User: The target is a bacterial anti-sigma F factor antagonist: MKVKISYKGTILIASLEGELDHHSAQYVRQKIDSELMKSSNRDMILDFSKVSFMDSSGIGVVIGRYKNIQKLSGKLIIINLNNQVRRIFEMSGLLKIIPVYDNLEDAIKNVKGNKNAAYK

The starting binder is a nanobody: QVQLQESGGGLVQPGGSLRLSCAASGFPIEEFLMNWVRQAPGEGREWVSSINWVFDSTYYADSVKGRFTIARDNVKNTLYLLMDSLKSDDTAVYYCARSIGLKPRDMEYFDSWGQGTQVTVSS

The two are predicted to dock like this:
Amino acid sequence: MKVKISYKGTILIASLEGELDHHSAQYVRQKIDSELMKSSNRDMILDFSKVSFMDSSGIGVVIGRYKNIQKLSGKLIIINLNNQVRRIFEMSGLLKIIPVYDNLEDAIKNVKGNKNAAYK
Amino acid sequence: QVQLQESGGGLVQPGGSLRLSCAASGFPIEEFLMNWVRQAPGEGREWVSSINWVFDSTYYADSVKGRFTIARDNVKNTLYLLMDSLKSDDTAVYYCARSIGLKPRDMEYFDSWGQGTQVTVSS
Repeated sequence: MKVKISYKGTILIASLEGELDHHSAQYVRQKIDSELMKSSNRDMILDFSKVSFMDSSGIGVVIGRYKNIQKLSGKLIIINLNNQVRRIFEMSGLLKIIPVYDNLEDAIKNVKGNKNAAYK
Repeated sequence: QVQLQESGGGLVQPGGSLRLSCAASGFPIEEFLMNWVRQAPGEGREWVSSINWVFDSTYYADSVKGRFTIARDNVKNTLYLLMDSLKSDDTAVYYCARSIGLKPRDMEYFDSWGQGTQVTVSS
């Protein structure tokens, strides 16, 4: 499991590659949380485009990061779910509270659009 | 590996109290909806209580509301069920379960179960 961190304005983008399971979940938690603590970012995009497999351990990773972002009054967004991973998120009910997009550009627009509306 | 291990069951008189514990390993309990479920002899499984960090709330079946309290210790990674004013109807095997869903009682989404601990309330 690899985690690549990038930034766009207030948004921390975590790109996940490989298998997200109970072996890798702790590394993913620690890597993302460490990078969030180092920055002033308060919004997050989780990119699943290169996640080949996920079990229920991935639900915990997402819930934990959602909690952290909510404490910062930010938005967490998921992008690029394949069909298998999407089914797991659907079963969990997380798609009812976390927005999902099929590309990074739409996710960034969602974050920026809401902030503009709130402060204008 | 995800594991759940219940303890604290036993024999108690009506009106008595017990505290059940569920030690979790392989995952942080604060990341999931955690549940207590019970099964009386010859009965199906009955949802008892849930605790969920996402909604910062606790949930109880009507049959135990006001008598049972669900709690967690995130440092010890342990779920508790504090049972007061016990009745004979509370006699059952009590299970700890993890849910990947966000709604209480939805046992379809309970993906990990402990072995159970026996609670017997004798008259």

How does it sit on the target?

Model: It has no reliably predicted placement. Every structure and outcome here reflects a computed view of the interface rather than a laboratory measurement. Residues are numbered sequentially along each chain, not by an antibody scheme. Each step is compared with the working design, the best one so far.

User: Does binding rise after the swap E31->F in the binder's CDR1 loop?

Model: No, it is predicted to fall. An acidic side chain becomes an aromatic one, but neither version settles into a trustworthy pose, so contacts cannot explain the drop.

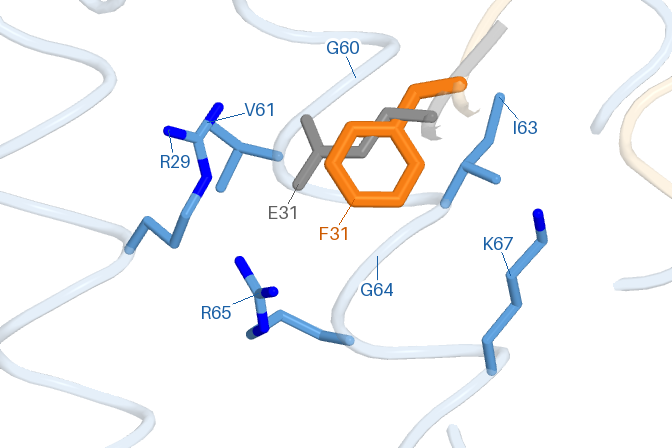
E31->F near target R29, G60, V61, I63, G64, R65 and K67, with the old side chain gray, the new one orange and target residues blue. Dashes in these pictures mark polar contacts in a single prediction; the text goes by what most predictions agree on, which may be fewer bonds.

User: Does W53->E/D111->L leave the target bound more firmly than the working design does?

Model: No, about as firmly, by prediction. CDR2 gains a negative charge and CDR3 loses one, and the placement stays uncertain. Neither swap is kept.

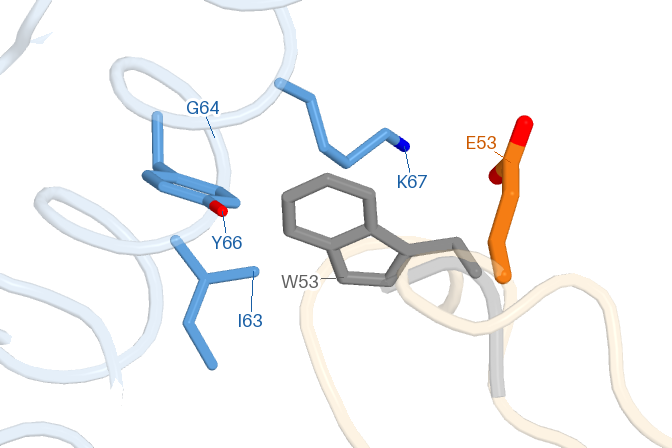
W53->E with target I63, G64, Y66 and K67.

User: After E31->I/L102->S, how well does the nanobody bind?

Model: Probably less well than before, according to the prediction. CDR1 trades a charge for a branched hydrocarbon, while CDR3 trades a hydrocarbon for a small polar group. With no dependable pose on either side, neither swap can be singled out. The starting sequence remains the working design.

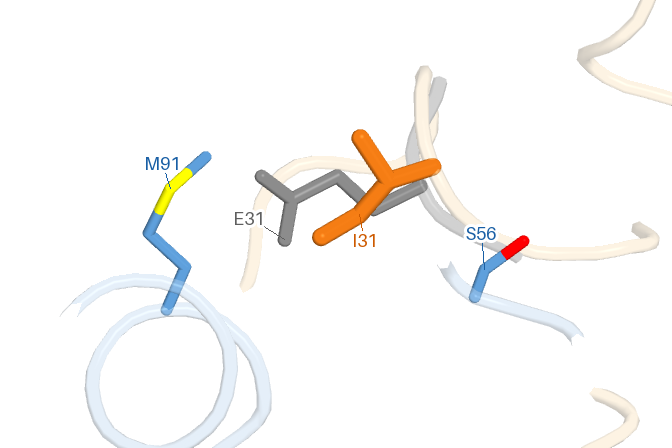
E31->I with target S56 and M91, the old binder laid onto the new pose.

User: Is binding diminished in the N52->S variant?

Model: No, predicted binding is greatly enhanced. The nanobody now takes a defined position, yet its S52, in CDR2, makes no consistent contact with the target. The benefit may be indirect, with the smaller side chain letting the loop adopt a more suitable shape. N52->S enters the working design.

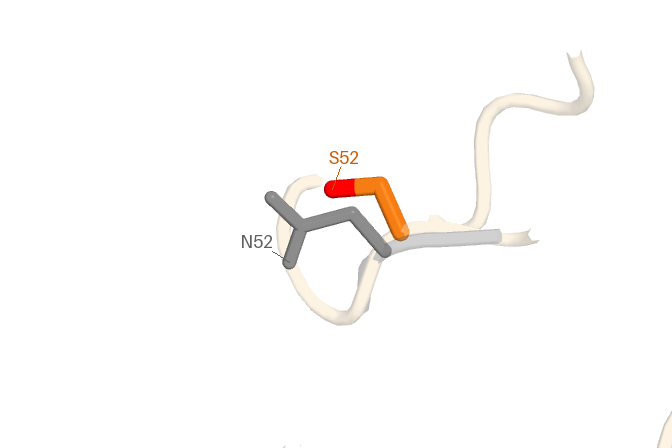
N52->S, with no target residue close enough to draw.

User: Which better describes the P28->D variant, a stronger binder than the working design or a weaker one?

Model: A much weaker one, as modelled. Binder P28, in CDR1, rests against target R29, and with aspartate the pose becomes unreliable. An acid beside arginine looks attractive, but proline's nonpolar ring and rigid backbone may matter more here.

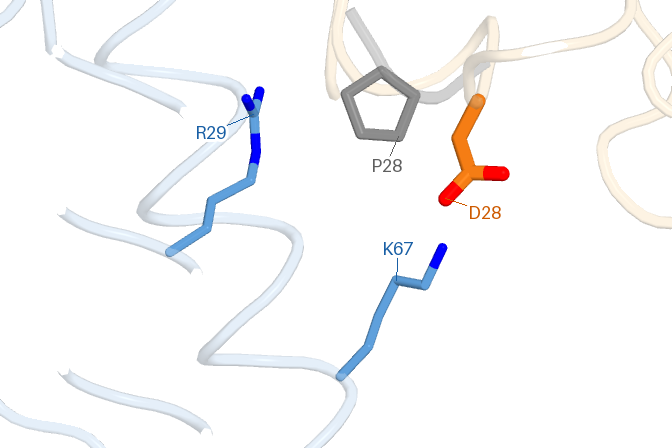
P28->D with target R29 and K67.

User: Determine whether binding rises after Y109->L.

Model: Yes, it is predicted to rise. This CDR3 position lies against target M91 with either side chain. The partner is unchanged, so it is only an inference that leucine fits the flexible, nonpolar methionine better than tyrosine's broad ring does. The working design now carries N52->S/Y109->L.

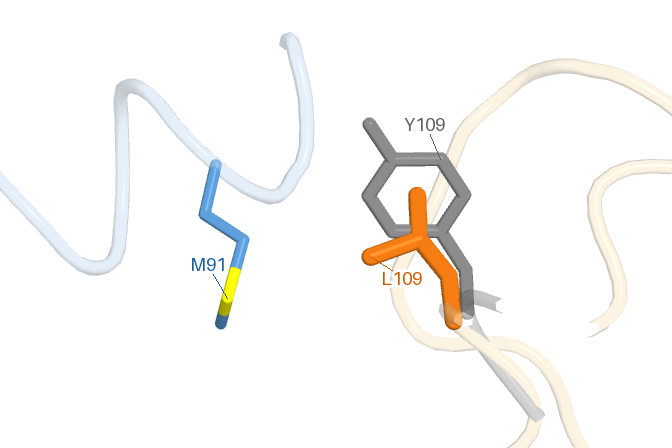
Y109->L with target M91.

User: I'm curious whether I100->L leaves the target bound more firmly.

Model: No, less firmly in the prediction. Binder I100, in CDR3, nestles against target I59 and M91, whereas leucine meets target S56 instead. Moving the side chain's branch point seems to exchange a hydrophobic fit for a poorer match with a polar residue. Isoleucine stays.

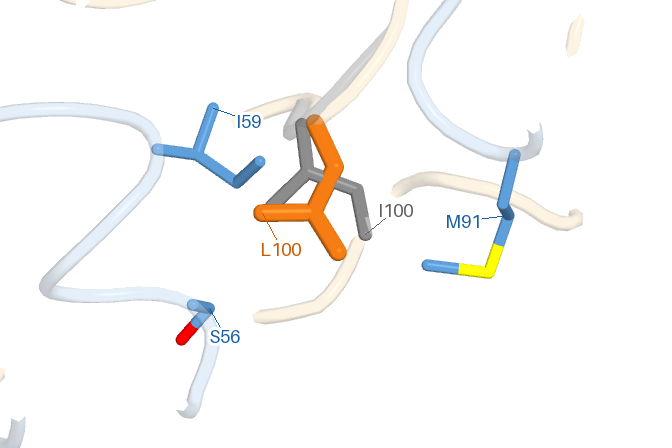
I100->L with target S56, I59 and M91.

User: How well does the nanobody bind after V54->W?

Model: It is expected to bind about as well as before. Neither side chain at this CDR2 position engages the target steadily, so the added bulk appears to buy nothing. Neighboring binder W53 loses its contact with target L94 at no evident cost. The swap is not kept.

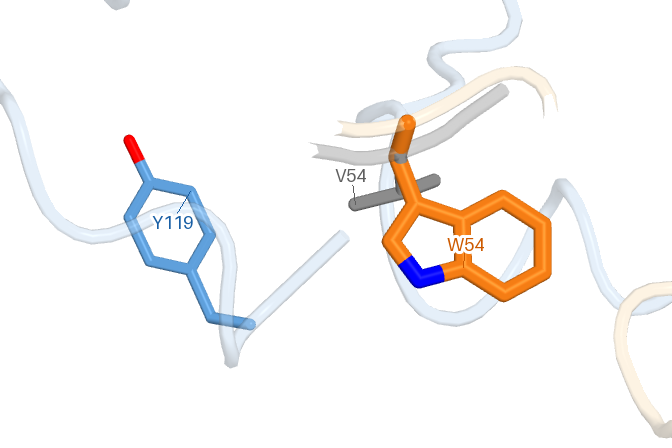
V54->W with target Y119.

User: Is binding diminished with F32->Y/G101->L?

Model: Yes, predicted binding is sharply diminished. Binder F32, in CDR1, lies on target G60, and binder G101, in CDR3, just grazes target S92. The variant has no convincing placement. A new hydroxyl may be hard to bury, or leucine may crowd a spot suited to glycine, but the paired swaps leave the cause open.

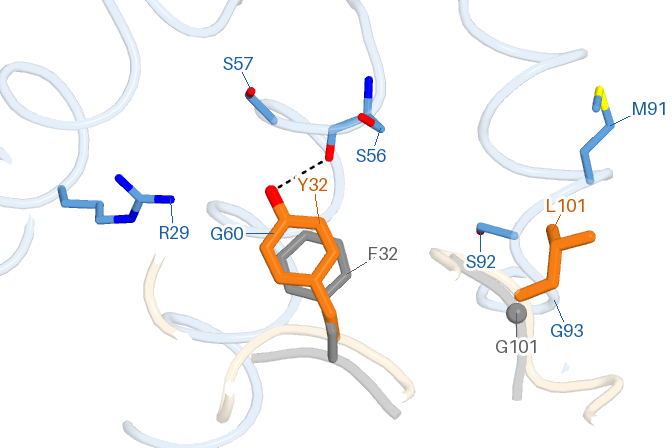
F32->Y/G101->L with target R29, S56, S57, G60, M91, S92 and G93.

User: Is the E31->D variant a stronger binder than the working design, or a weaker one?

Model: A far weaker one, by prediction. In the working design, binder E31 forms salt bridges with target R29 and R65 and lies across target G60 and G64. Aspartate still touches G60 but pairs with target K67 instead, and binder I100 loses its contact with target M91. The charge is the same, which suggests that glutamate's extra carbon is needed to reach the arginines.

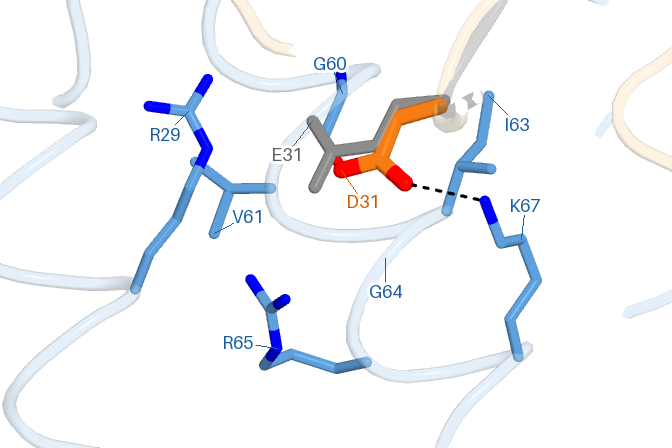
E31->D with target R29, G60, V61, I63, G64, R65 and K67.

User: Does binding rise after P28->T/W53->R?

Model: No, computed binding falls steeply. Beforehand, binder P28 touches target R29, and binder W53 spreads over target I63, Y66, K67, L94 and I97. Afterward there is no reliable pose. Losing proline may loosen CDR1, and arginine would bring positive charge to a largely nonpolar patch beside a lysine. Either or both could be responsible.

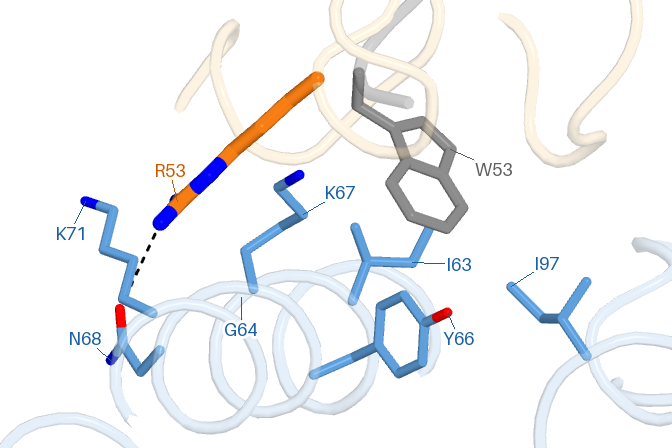
W53->R with target I63, G64, Y66, K67, N68, K71 and I97.

User: Does G101->K leave the target held more firmly?

Model: No, much less firmly, as modelled. Binder G101 only brushes target S92, yet with lysine there the nanobody's placement becomes uncertain. The position may lack room for a large side chain, or need a backbone shape that glycine allows. Either reading also fits the earlier variant containing G101->L.

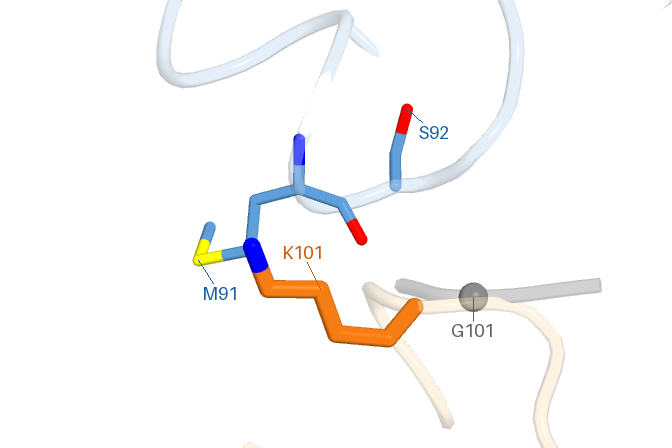
G101->K with target M91 and S92, the variant laid onto the earlier design's pose.

User: With Y109->L now in place, how well does the nanobody bind after P28->D?

Model: Again, it is expected to bind far less well. Proline's contact with target R29 disappears, and aspartate finds no steady partner, despite that arginine's opposite charge. This supports the idea that shape counts for more than charge at binder position 28.

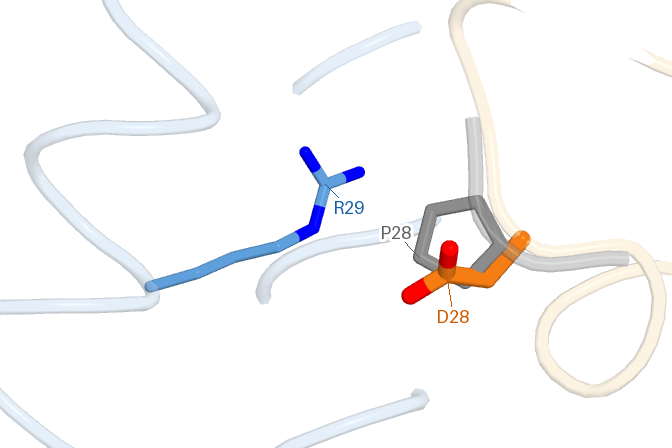
P28->D with target R29.

User: Is binding diminished by L102->I?

Model: No, predicted binding is essentially unchanged. Binder L102, in CDR3, sits against target G93. Isoleucine keeps that contact, reaches target I97 and makes a backbone-to-backbone hydrogen bond with target S92, while binder I100 loses target M91. The gains and the loss may cancel, and leucine stays.

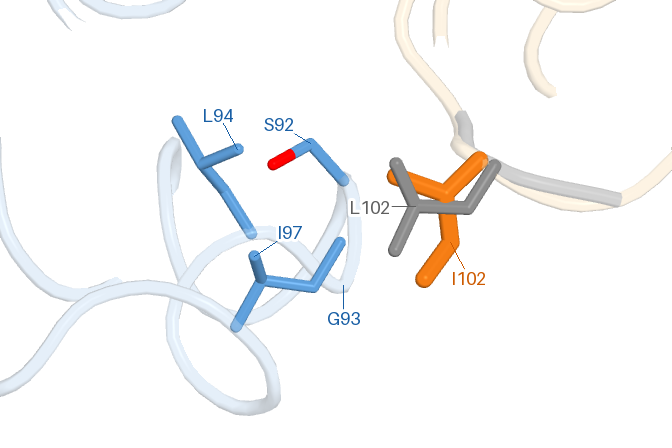
L102->I with target S92, G93, L94 and I97.

User: Which better describes E30->D/W53->G, a stronger binder or a weaker one?

Model: A much stronger one, in the prediction. Binder D30, in CDR1, keeps the backbone hydrogen bond that E30 makes to target K67 and adds a salt bridge to it. Binder G53 gives up tryptophan's broad packing and makes its own backbone hydrogen bond to that lysine. Meanwhile, binder V54 comes to rest on target I63 and Y66, and binder E31 gains packing against target R29.

Removing the bulky ring plausibly lets CDR2 settle closer while the shorter acid secures the lysine, though neither swap is tested alone. Both join the working design.

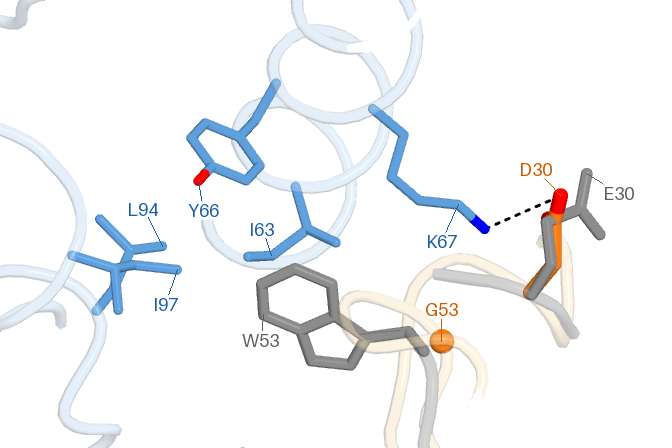
E30->D/W53->G with target I63, Y66, K67, L94 and I97.

User: Determine whether binding rises after V54->I.

Model: No, it is predicted to stay flat. Both branched side chains lie against target I63 and Y66, and isoleucine's extra carbon finds no new partner. Valine stays.

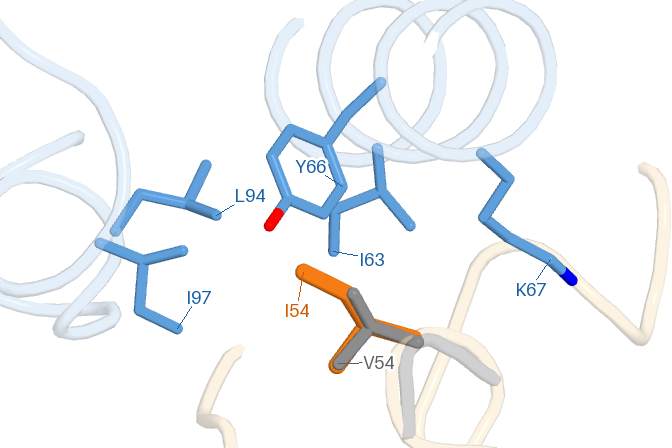
V54->I with target I63, Y66, K67, L94 and I97.

User: Which design comes out best overall?

Model: The one carrying E30->D/N52->S/W53->G/Y109->L. It is predicted to bind far better than the start, with a confidently modelled interface.

Its sequence is: QVQLQESGGGLVQPGGSLRLSCAASGFPIDEFLMNWVRQAPGEGREWVSSISGVFDSTYYADSVKGRFTIARDNVKNTLYLLMDSLKSDDTAVYYCARSIGLKPRDMELFDSWGQGTQVTVSS

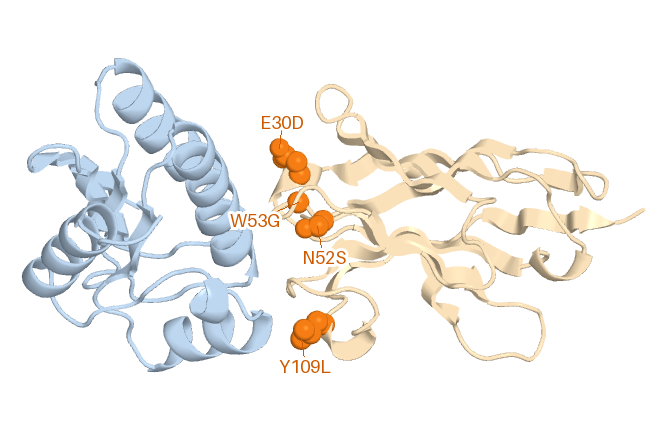
The whole final complex, with the target pale blue, the binder pale orange and side chains that differ from the start as orange spheres.

User: What does this target want from a binder?

Model: The predictions favor nonpolar packing on a mostly helical surface, with well-placed acids meeting its basic residues. In CDR1, that means glutamate at 31 for target R29 and R65, proline at 28 against target R29, and phenylalanine at 32 over target I59 and G60. Aspartate at binder position 30 and glycine at 53, favored as a pair, engage target K67, while valine or isoleucine at 54 covers target I63 and Y66. Serine at binder position 52 helps without steady contact.

In CDR3, the predictions favor isoleucine at 100 for target I59 and M91, leucine at 109 for that same methionine, and glycine at 101. Binder position 102 accepts leucine or isoleucine, and in the best design its leucine touches target G93 and I97 and shares a backbone hydrogen bond with target S92. Binder R98 and D111 hydrogen-bond to target S56, though neither is probed alone.

The swaps to avoid, on these predictions, are those that shorten the binder's E31, put an acid in place of P28, shift the branching of I100 or add a large side chain at G101.